The target was an endonuclease domain-containing protein from Microbacteriaceae: MPGAGLAVRFQQVVAGHRVDALIGERLVVQLDGFAFHSTAADRTRDAAHDRELVARGYTVLRFTYSEVLHRWDVVERSIARAIAQGAHLAR

The starting binder was a nanobody (VHH), numbered sequentially along its chain: QVQLVESGGGLVQAGGSLRLSCAASGRTFDIFLAGWFRQAPGKEREFVAVVDWHKGTTDYAHSVKGRFTISRDNAKNTVYLQMNSLKPEDTAVYYCAVFDLSGRVGAYRYWGQGTQVTVSS

The two are predicted to dock like this:
Amino acid sequence: MPGAGLAVRFQQVVAGHRVDALIGERLVVQLDGFAFHSTAADRTRDAAHDRELVARGYTVLRFTYSEVLHRWDVVERSIARAIAQGAHLAR
Amino acid sequence: QVQLVESGGGLVQAGGSLRLSCAASGRTFDIFLAGWFRQAPGKEREFVAVVDWHKGTTDYAHSVKGRFTISRDNAKNTVYLQMNSLKPEDTAVYYCAVFDLSGRVGAYRYWGQGTQVTVSS
């Protein structure tokens, strides 16, 4: 299939956790939600999930709400760099 | 390559309503977020509303909360902005934006051409 490494799947369950997007085989993109009530416990849980994904060989990029709305250049650059480095490809 | 076509703008009396539409074509199946921004003469473009394409969650600028509703139709690759209780200060060019996770270089943000909304007293 052409583009298998560039396929994007949204709301994918990866390692028992729902991720916002999976690009190719191994590049996970998480967007911190619009949640007004994000807590320190929520952030701790997210960090633990990200570390678990990394331990399993995924690359995880997590962006804040503010970055998405006001600094999309950061989002674009980060994802483009990861793809250029092959982070989305199977090992 | 994504093309965005906005429609639904126009002239309306204060207190009136308009519905904006933005149809996305091309490689739009990788849409992450879609939203609306606006720019009044002499001002910077400002955020109005955003929807998470897959979760359906939304957010709004404080100035439009309770009056504007963003929605999307995934099957039609179209995002809408229902604008109620319009005020003269809502007068602006409204731009659709799509935040896309595709392409050989990664994510990209696409803008529509803009549609004029004019609210008269």

All structures and binding changes came from a computational model, and none was measured.

For the L101F variant, the predicted strength of binding grew substantially. In the binder's CDR3, leucine had packed against target F10, whereas phenylalanine also reached V8, A21, I23 and V29. The larger ring probably covered this nonpolar patch of the target's strands more fully. The variant became the incumbent.

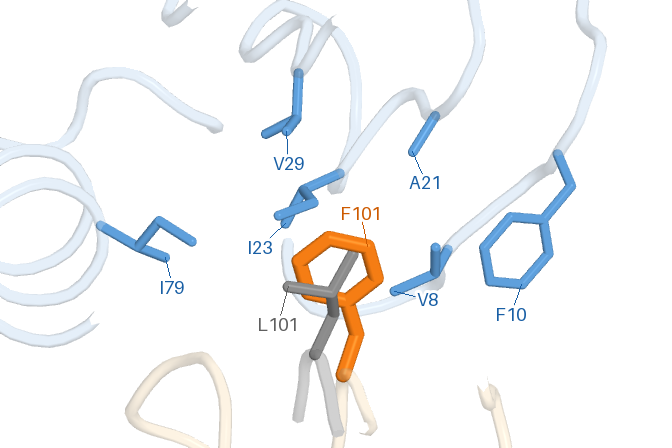
L101F beside target V8, F10, A21, I23 and V29, with the old side chain gray, the new one orange and target residues blue. Each close-up shows one of several predicted models, with close polar atoms joined by dashes; the text goes by what most predictions agree on, which may be fewer bonds.

With F99L, the modelled association with the target deteriorated sharply. The CDR3 phenylalanine had lain against the target's helical residues V68, L69 and W72; leucine kept only W72, and the binder shifted. A broad ring seemed better able to span this surface, and F99 was retained.

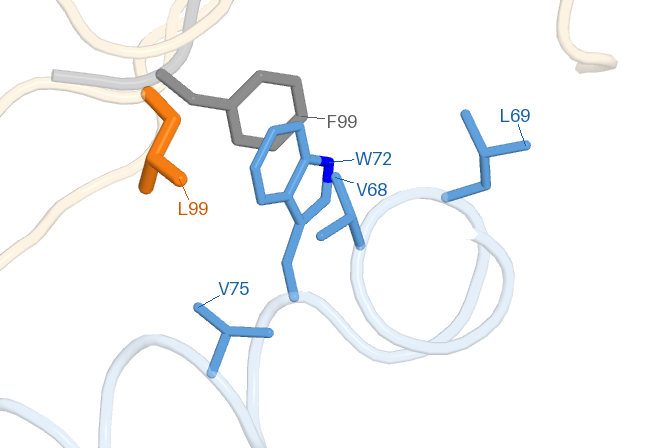
F99L with target V68, L69, W72 and V75.

When D52P was put into CDR2, predicted affinity fell steeply. Aspartate had rested against target Y65 and hydrogen-bonded to it, while proline made no lasting contact. Loss of that bond, perhaps with a distorted loop, could account for the decline. D52 stayed.

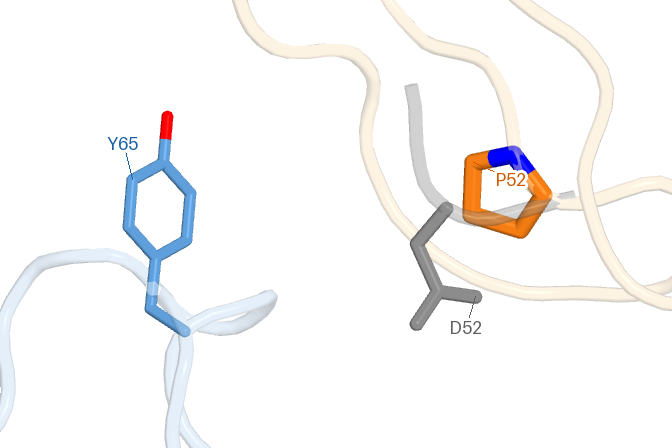
D52P beside target Y65.

Model output for R109I indicated greatly impaired binding. Both side chains at this CDR3 position packed against target W72, and I109 added a backbone hydrogen bond with target E76. However, binder F32 and L33 both lost target V68, suggesting that the cost arose elsewhere in the interface. The replacement was dropped.

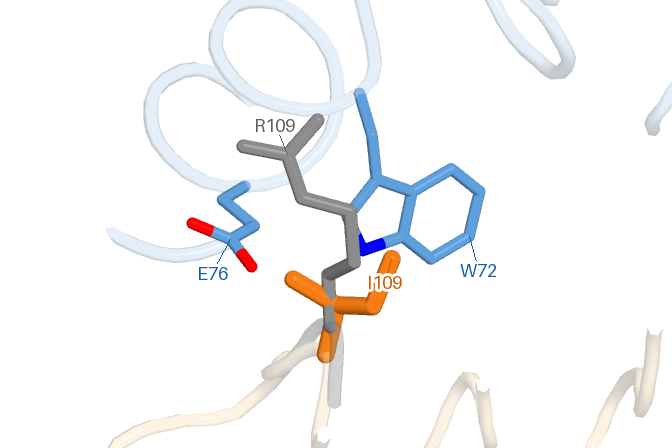
R109I with target W72 and E76.

The model suggested that F101L with R104T hindered recognition of the target. Leucine held target V8 and F10 but gave up A21, I23 and V29. Nearby in CDR3, threonine settled against target G3, where arginine had only brushed G3, L6 and I83. The decline fitted the earlier benefit of F101, although R104T was never tested alone. Neither replacement was kept.

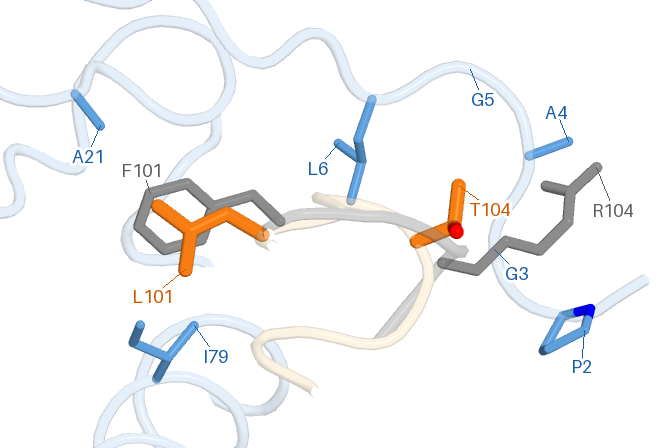
F101L and R104T with target residues including G3, L6, A21 and I79.

For the variant combining F32I and R109M, computed binding strength shrank markedly. In CDR1, isoleucine kept target L31 and W72 but exchanged V68 for F10, while M109 merely grazed the W72 that arginine had lain against. Either change in packing might have been responsible, and the incumbent stood.

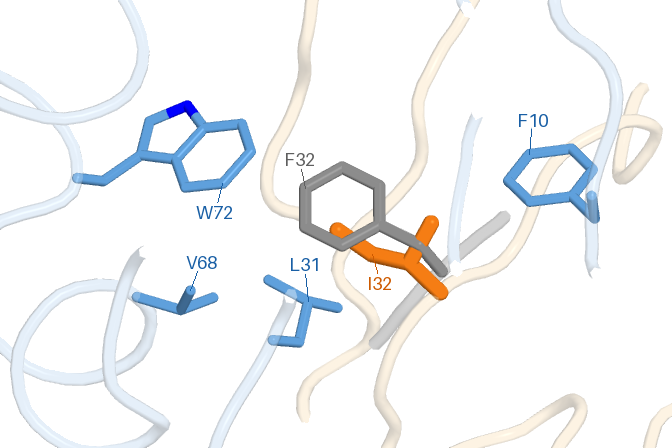
F32I among target F10, L31, V68 and W72.

With F99N, the predicted association worsened greatly. The model could not place this binder reliably, so its contacts were unknown. A small polar amide was presumably a poor substitute for a ring against target V68, L69 and W72. The variant was discarded.

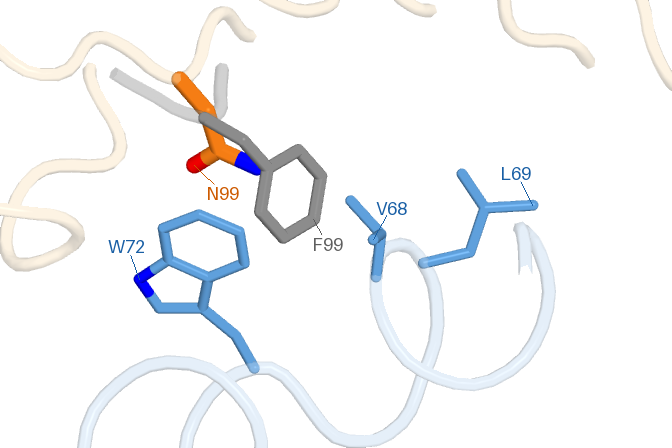
F99N with target V68, L69 and W72.

When G103A was introduced into CDR3, expected affinity fell. Alanine packed against target L6, which glycine had scarcely reached, but binder F32 lost target V68 and W72, and binder D52 came near the like-charged target D20. These changes may have outweighed the local gain, and the variant was set aside.

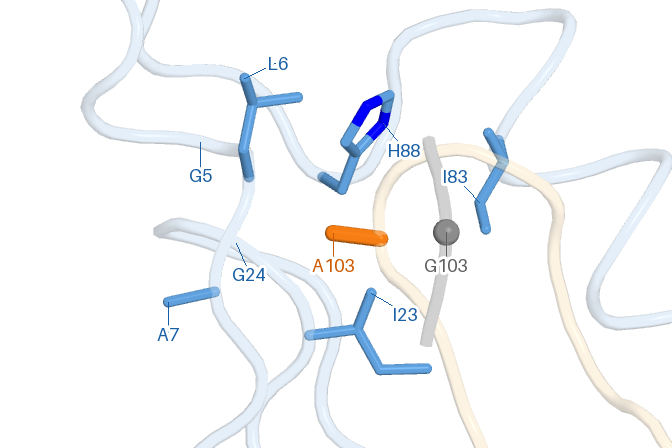
G103A near target L6, I23, I83 and H88, with the old binder overlaid on the new pose.

Model output for F32Y showed severely impaired binding. Tyrosine kept target L31 and gained F10 but left V68 and W72, and the bond from binder D52 to target Y65 disappeared. The added hydroxyl probably suited this nonpolar site poorly, and F32 remained.

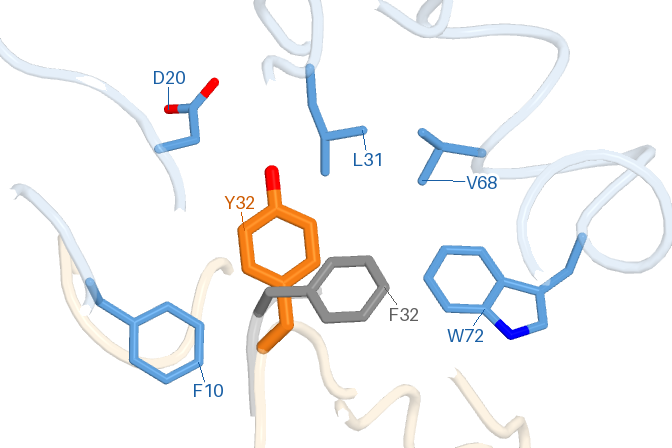
F32Y among target F10, D20, L31, V68 and W72.

The model suggested that D52I strongly hindered recognition. Isoleucine lay against target L31 and F34 instead of bonding to Y65. As with proline, removing the polar partner of Y65 appeared costly, even with new hydrophobic contacts in exchange. The incumbent was unchanged.

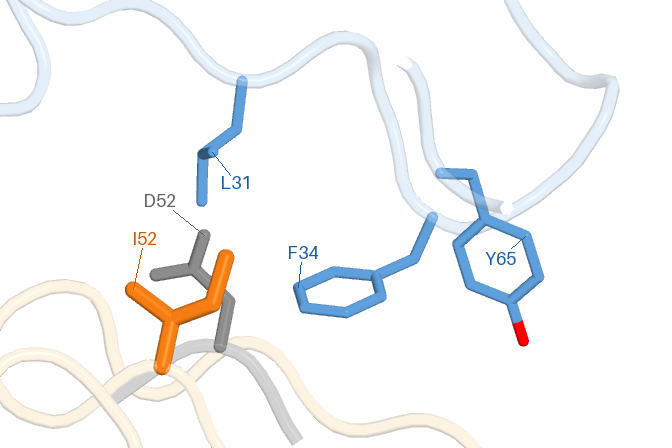
D52I with target L31, F34 and Y65.

For the F99Y variant, predicted binding strength shrank considerably. Tyrosine retained target W72 but lost V68 and L69, and binder F37 also parted from L69. In this background the hydroxyl seemed to disturb packing on the helical surface, and the replacement was not adopted.

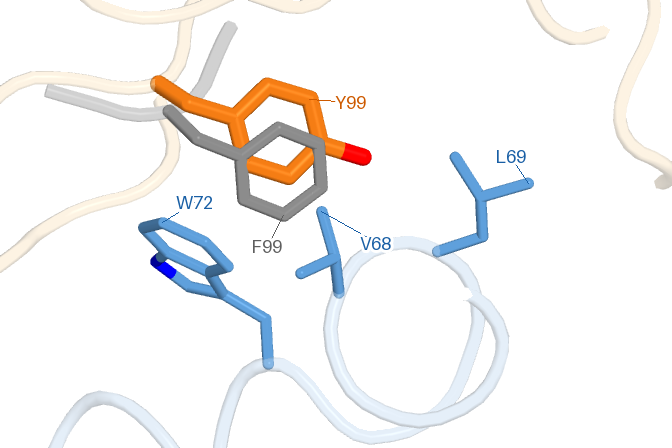
F99Y with target V68, L69 and W72.

With D30N, the modelled association improved. This CDR1 position packed against target V8 and F10 both before and after, so the contacts did not explain the gain. A neutral amide may have been easier than a charge to hold against nonpolar residues. The variant became the incumbent, carrying N30 alongside F101.

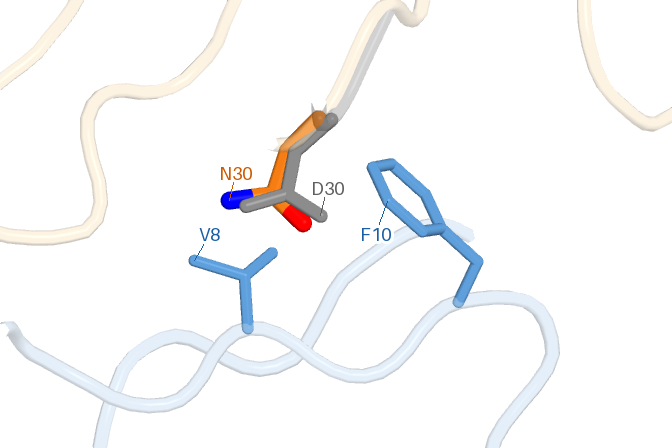
D30N beside target V8 and F10.

When L33I was put into CDR1, predicted affinity dropped sharply. Leucine had contacted target Y65, V68 and L69, whereas isoleucine met L31 and F34, and binder D52 lost its bond to Y65. Since the two side chains are isomers, shape probably mattered more than hydrophobicity. L33 was kept.

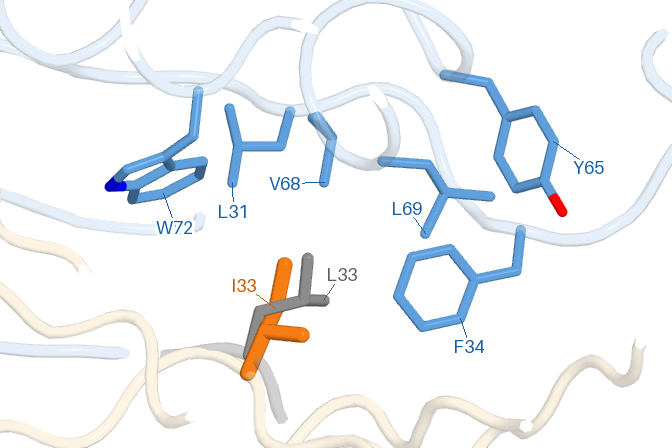
L33I with target L31, F34, Y65, V68 and L69.

Model output for F32S pointed to much weaker binding. Phenylalanine in the incumbent bridged target F10, L31, V68 and W72, and serine held none of them steadily. The binder shifted, with its F101 taking up L31, V68 and W72. Serine was apparently too small and polar for the site and was rejected.

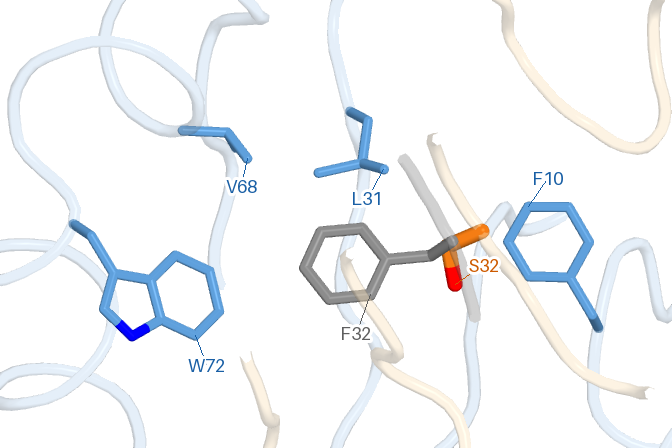
F32S among target F10, L31, V68 and W72.

The model suggested that F32W hindered recognition. Tryptophan preserved the phenylalanine contacts and added target V29, but neighboring binder L33 lost target Y65, V68 and L69. The bulkier ring may have fitted at its neighbor's expense, and F32 again remained.

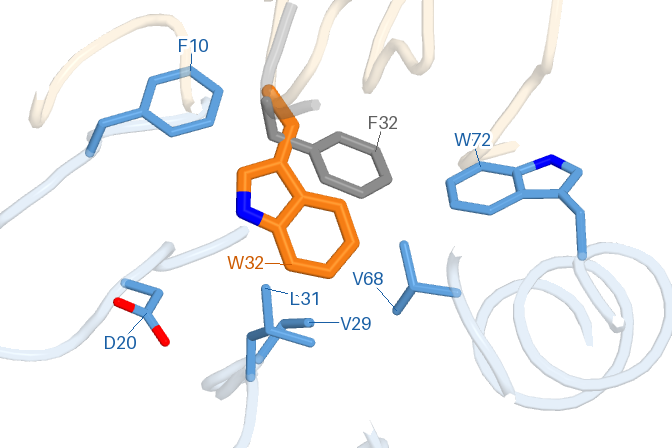
F32W with target F10, V29, L31, V68 and W72.

For the variant pairing D100V with G103A, computed binding strength grew. CDR3 position 100 had no persistent target contact as either residue. A103 traded glycine's backbone-to-backbone hydrogen bond with target L6 for packing on L6 and a backbone hydrogen bond with target H88, and binder R104 also reached L6. G103A alone had been unfavorable in an earlier incumbent and D100V was never isolated, so neither could be credited separately. Both entered the incumbent.

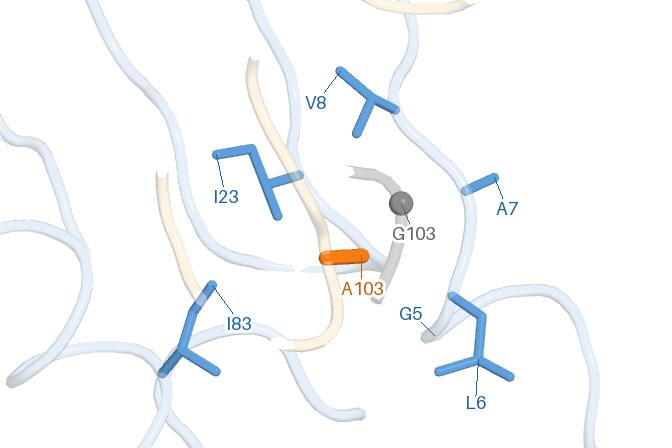
G103A near target G5, L6, A7, V8, I23 and I83.

With F99Y, now in the updated incumbent, the predicted association seemed to hold. This time tyrosine preserved the contacts with target V68, L69 and W72, and binder K55 gained a hydrogen bond to target Y65. Tolerance of the hydroxyl appeared to depend on the surrounding binder sequence. Without a clear gain, F99 stayed.

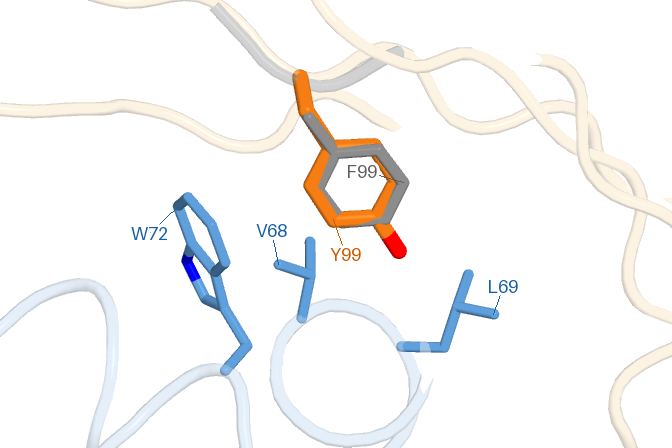
F99Y against target V68, L69 and W72.

When F29S was introduced into CDR1, expected affinity was about unchanged. Both residues only skimmed target F10, which probably explained why the ring was dispensable here. The incumbent was retained.

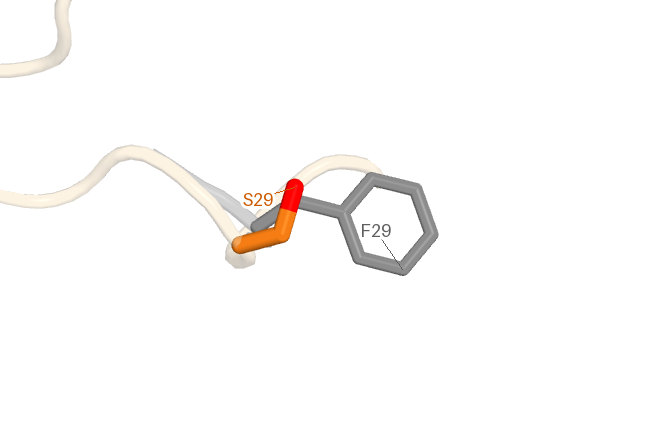
F29S, with no target residue near enough to be drawn.

Model output for T58I with F99Y indicated essentially unaltered binding. Neither threonine nor isoleucine at this CDR2 position engaged the target steadily, and Y99 again covered target V68, L69 and W72. As F99Y alone had been neutral in this incumbent, T58I seemed to add little. Neither was carried forward.

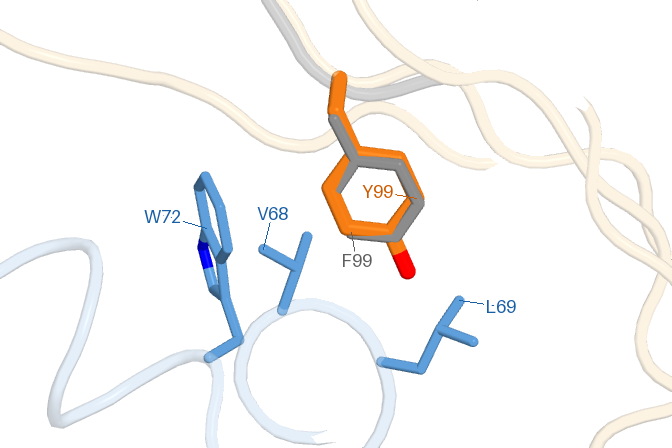
F99Y beside target V68, L69 and W72.

The best design overall carried D30N, D100V, L101F and G103A, had a confidently modelled interface, and was predicted to bind far better than the starting nanobody: QVQLVESGGGLVQAGGSLRLSCAASGRTFNIFLAGWFRQAPGKEREFVAVVDWHKGTTDYAHSVKGRFTISRDNAKNTVYLQMNSLKPEDTAVYYCAVFVFSARVGAYRYWGQGTQVTVSS

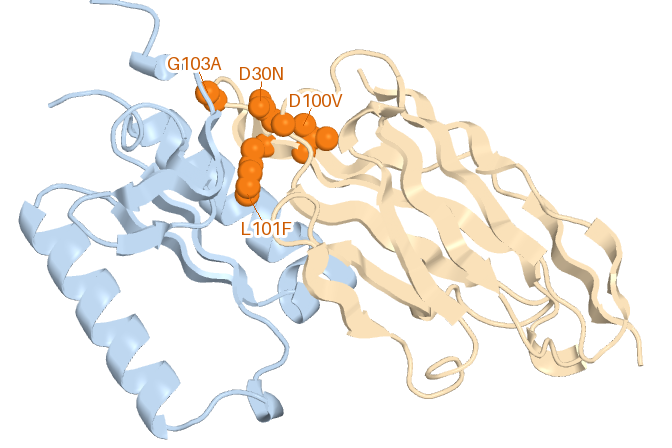
The final complex, with the target pale blue, the binder pale orange and side chains that differ from the start as orange spheres.

Against this target, the predictions favored a hydrophobic interface built on binder aromatics: F101 on the strand patch around target V8, F10 and I23, F99 on helical V68, L69 and W72, and F32 bridging the two surfaces. Around them, they favored leucine at binder position 33, aspartate at 52 to bond with target Y65, arginine at 109 against target W72, and neutral asparagine at 30. Binder V100 and A103 were favored as a pair, while positions 29 and 58 tolerated the replacements tried.

The predictions disfavored smaller, more polar or bulkier residues at binder position 32, nonaromatic residues at 99, proline at 52, and isoleucine at 33, 52 or 109. Tyrosine at 99 was tolerated only where it kept the phenylalanine contacts. New local contacts generally did not compensate when binder F32 or L33 was drawn away from the target's helical surface.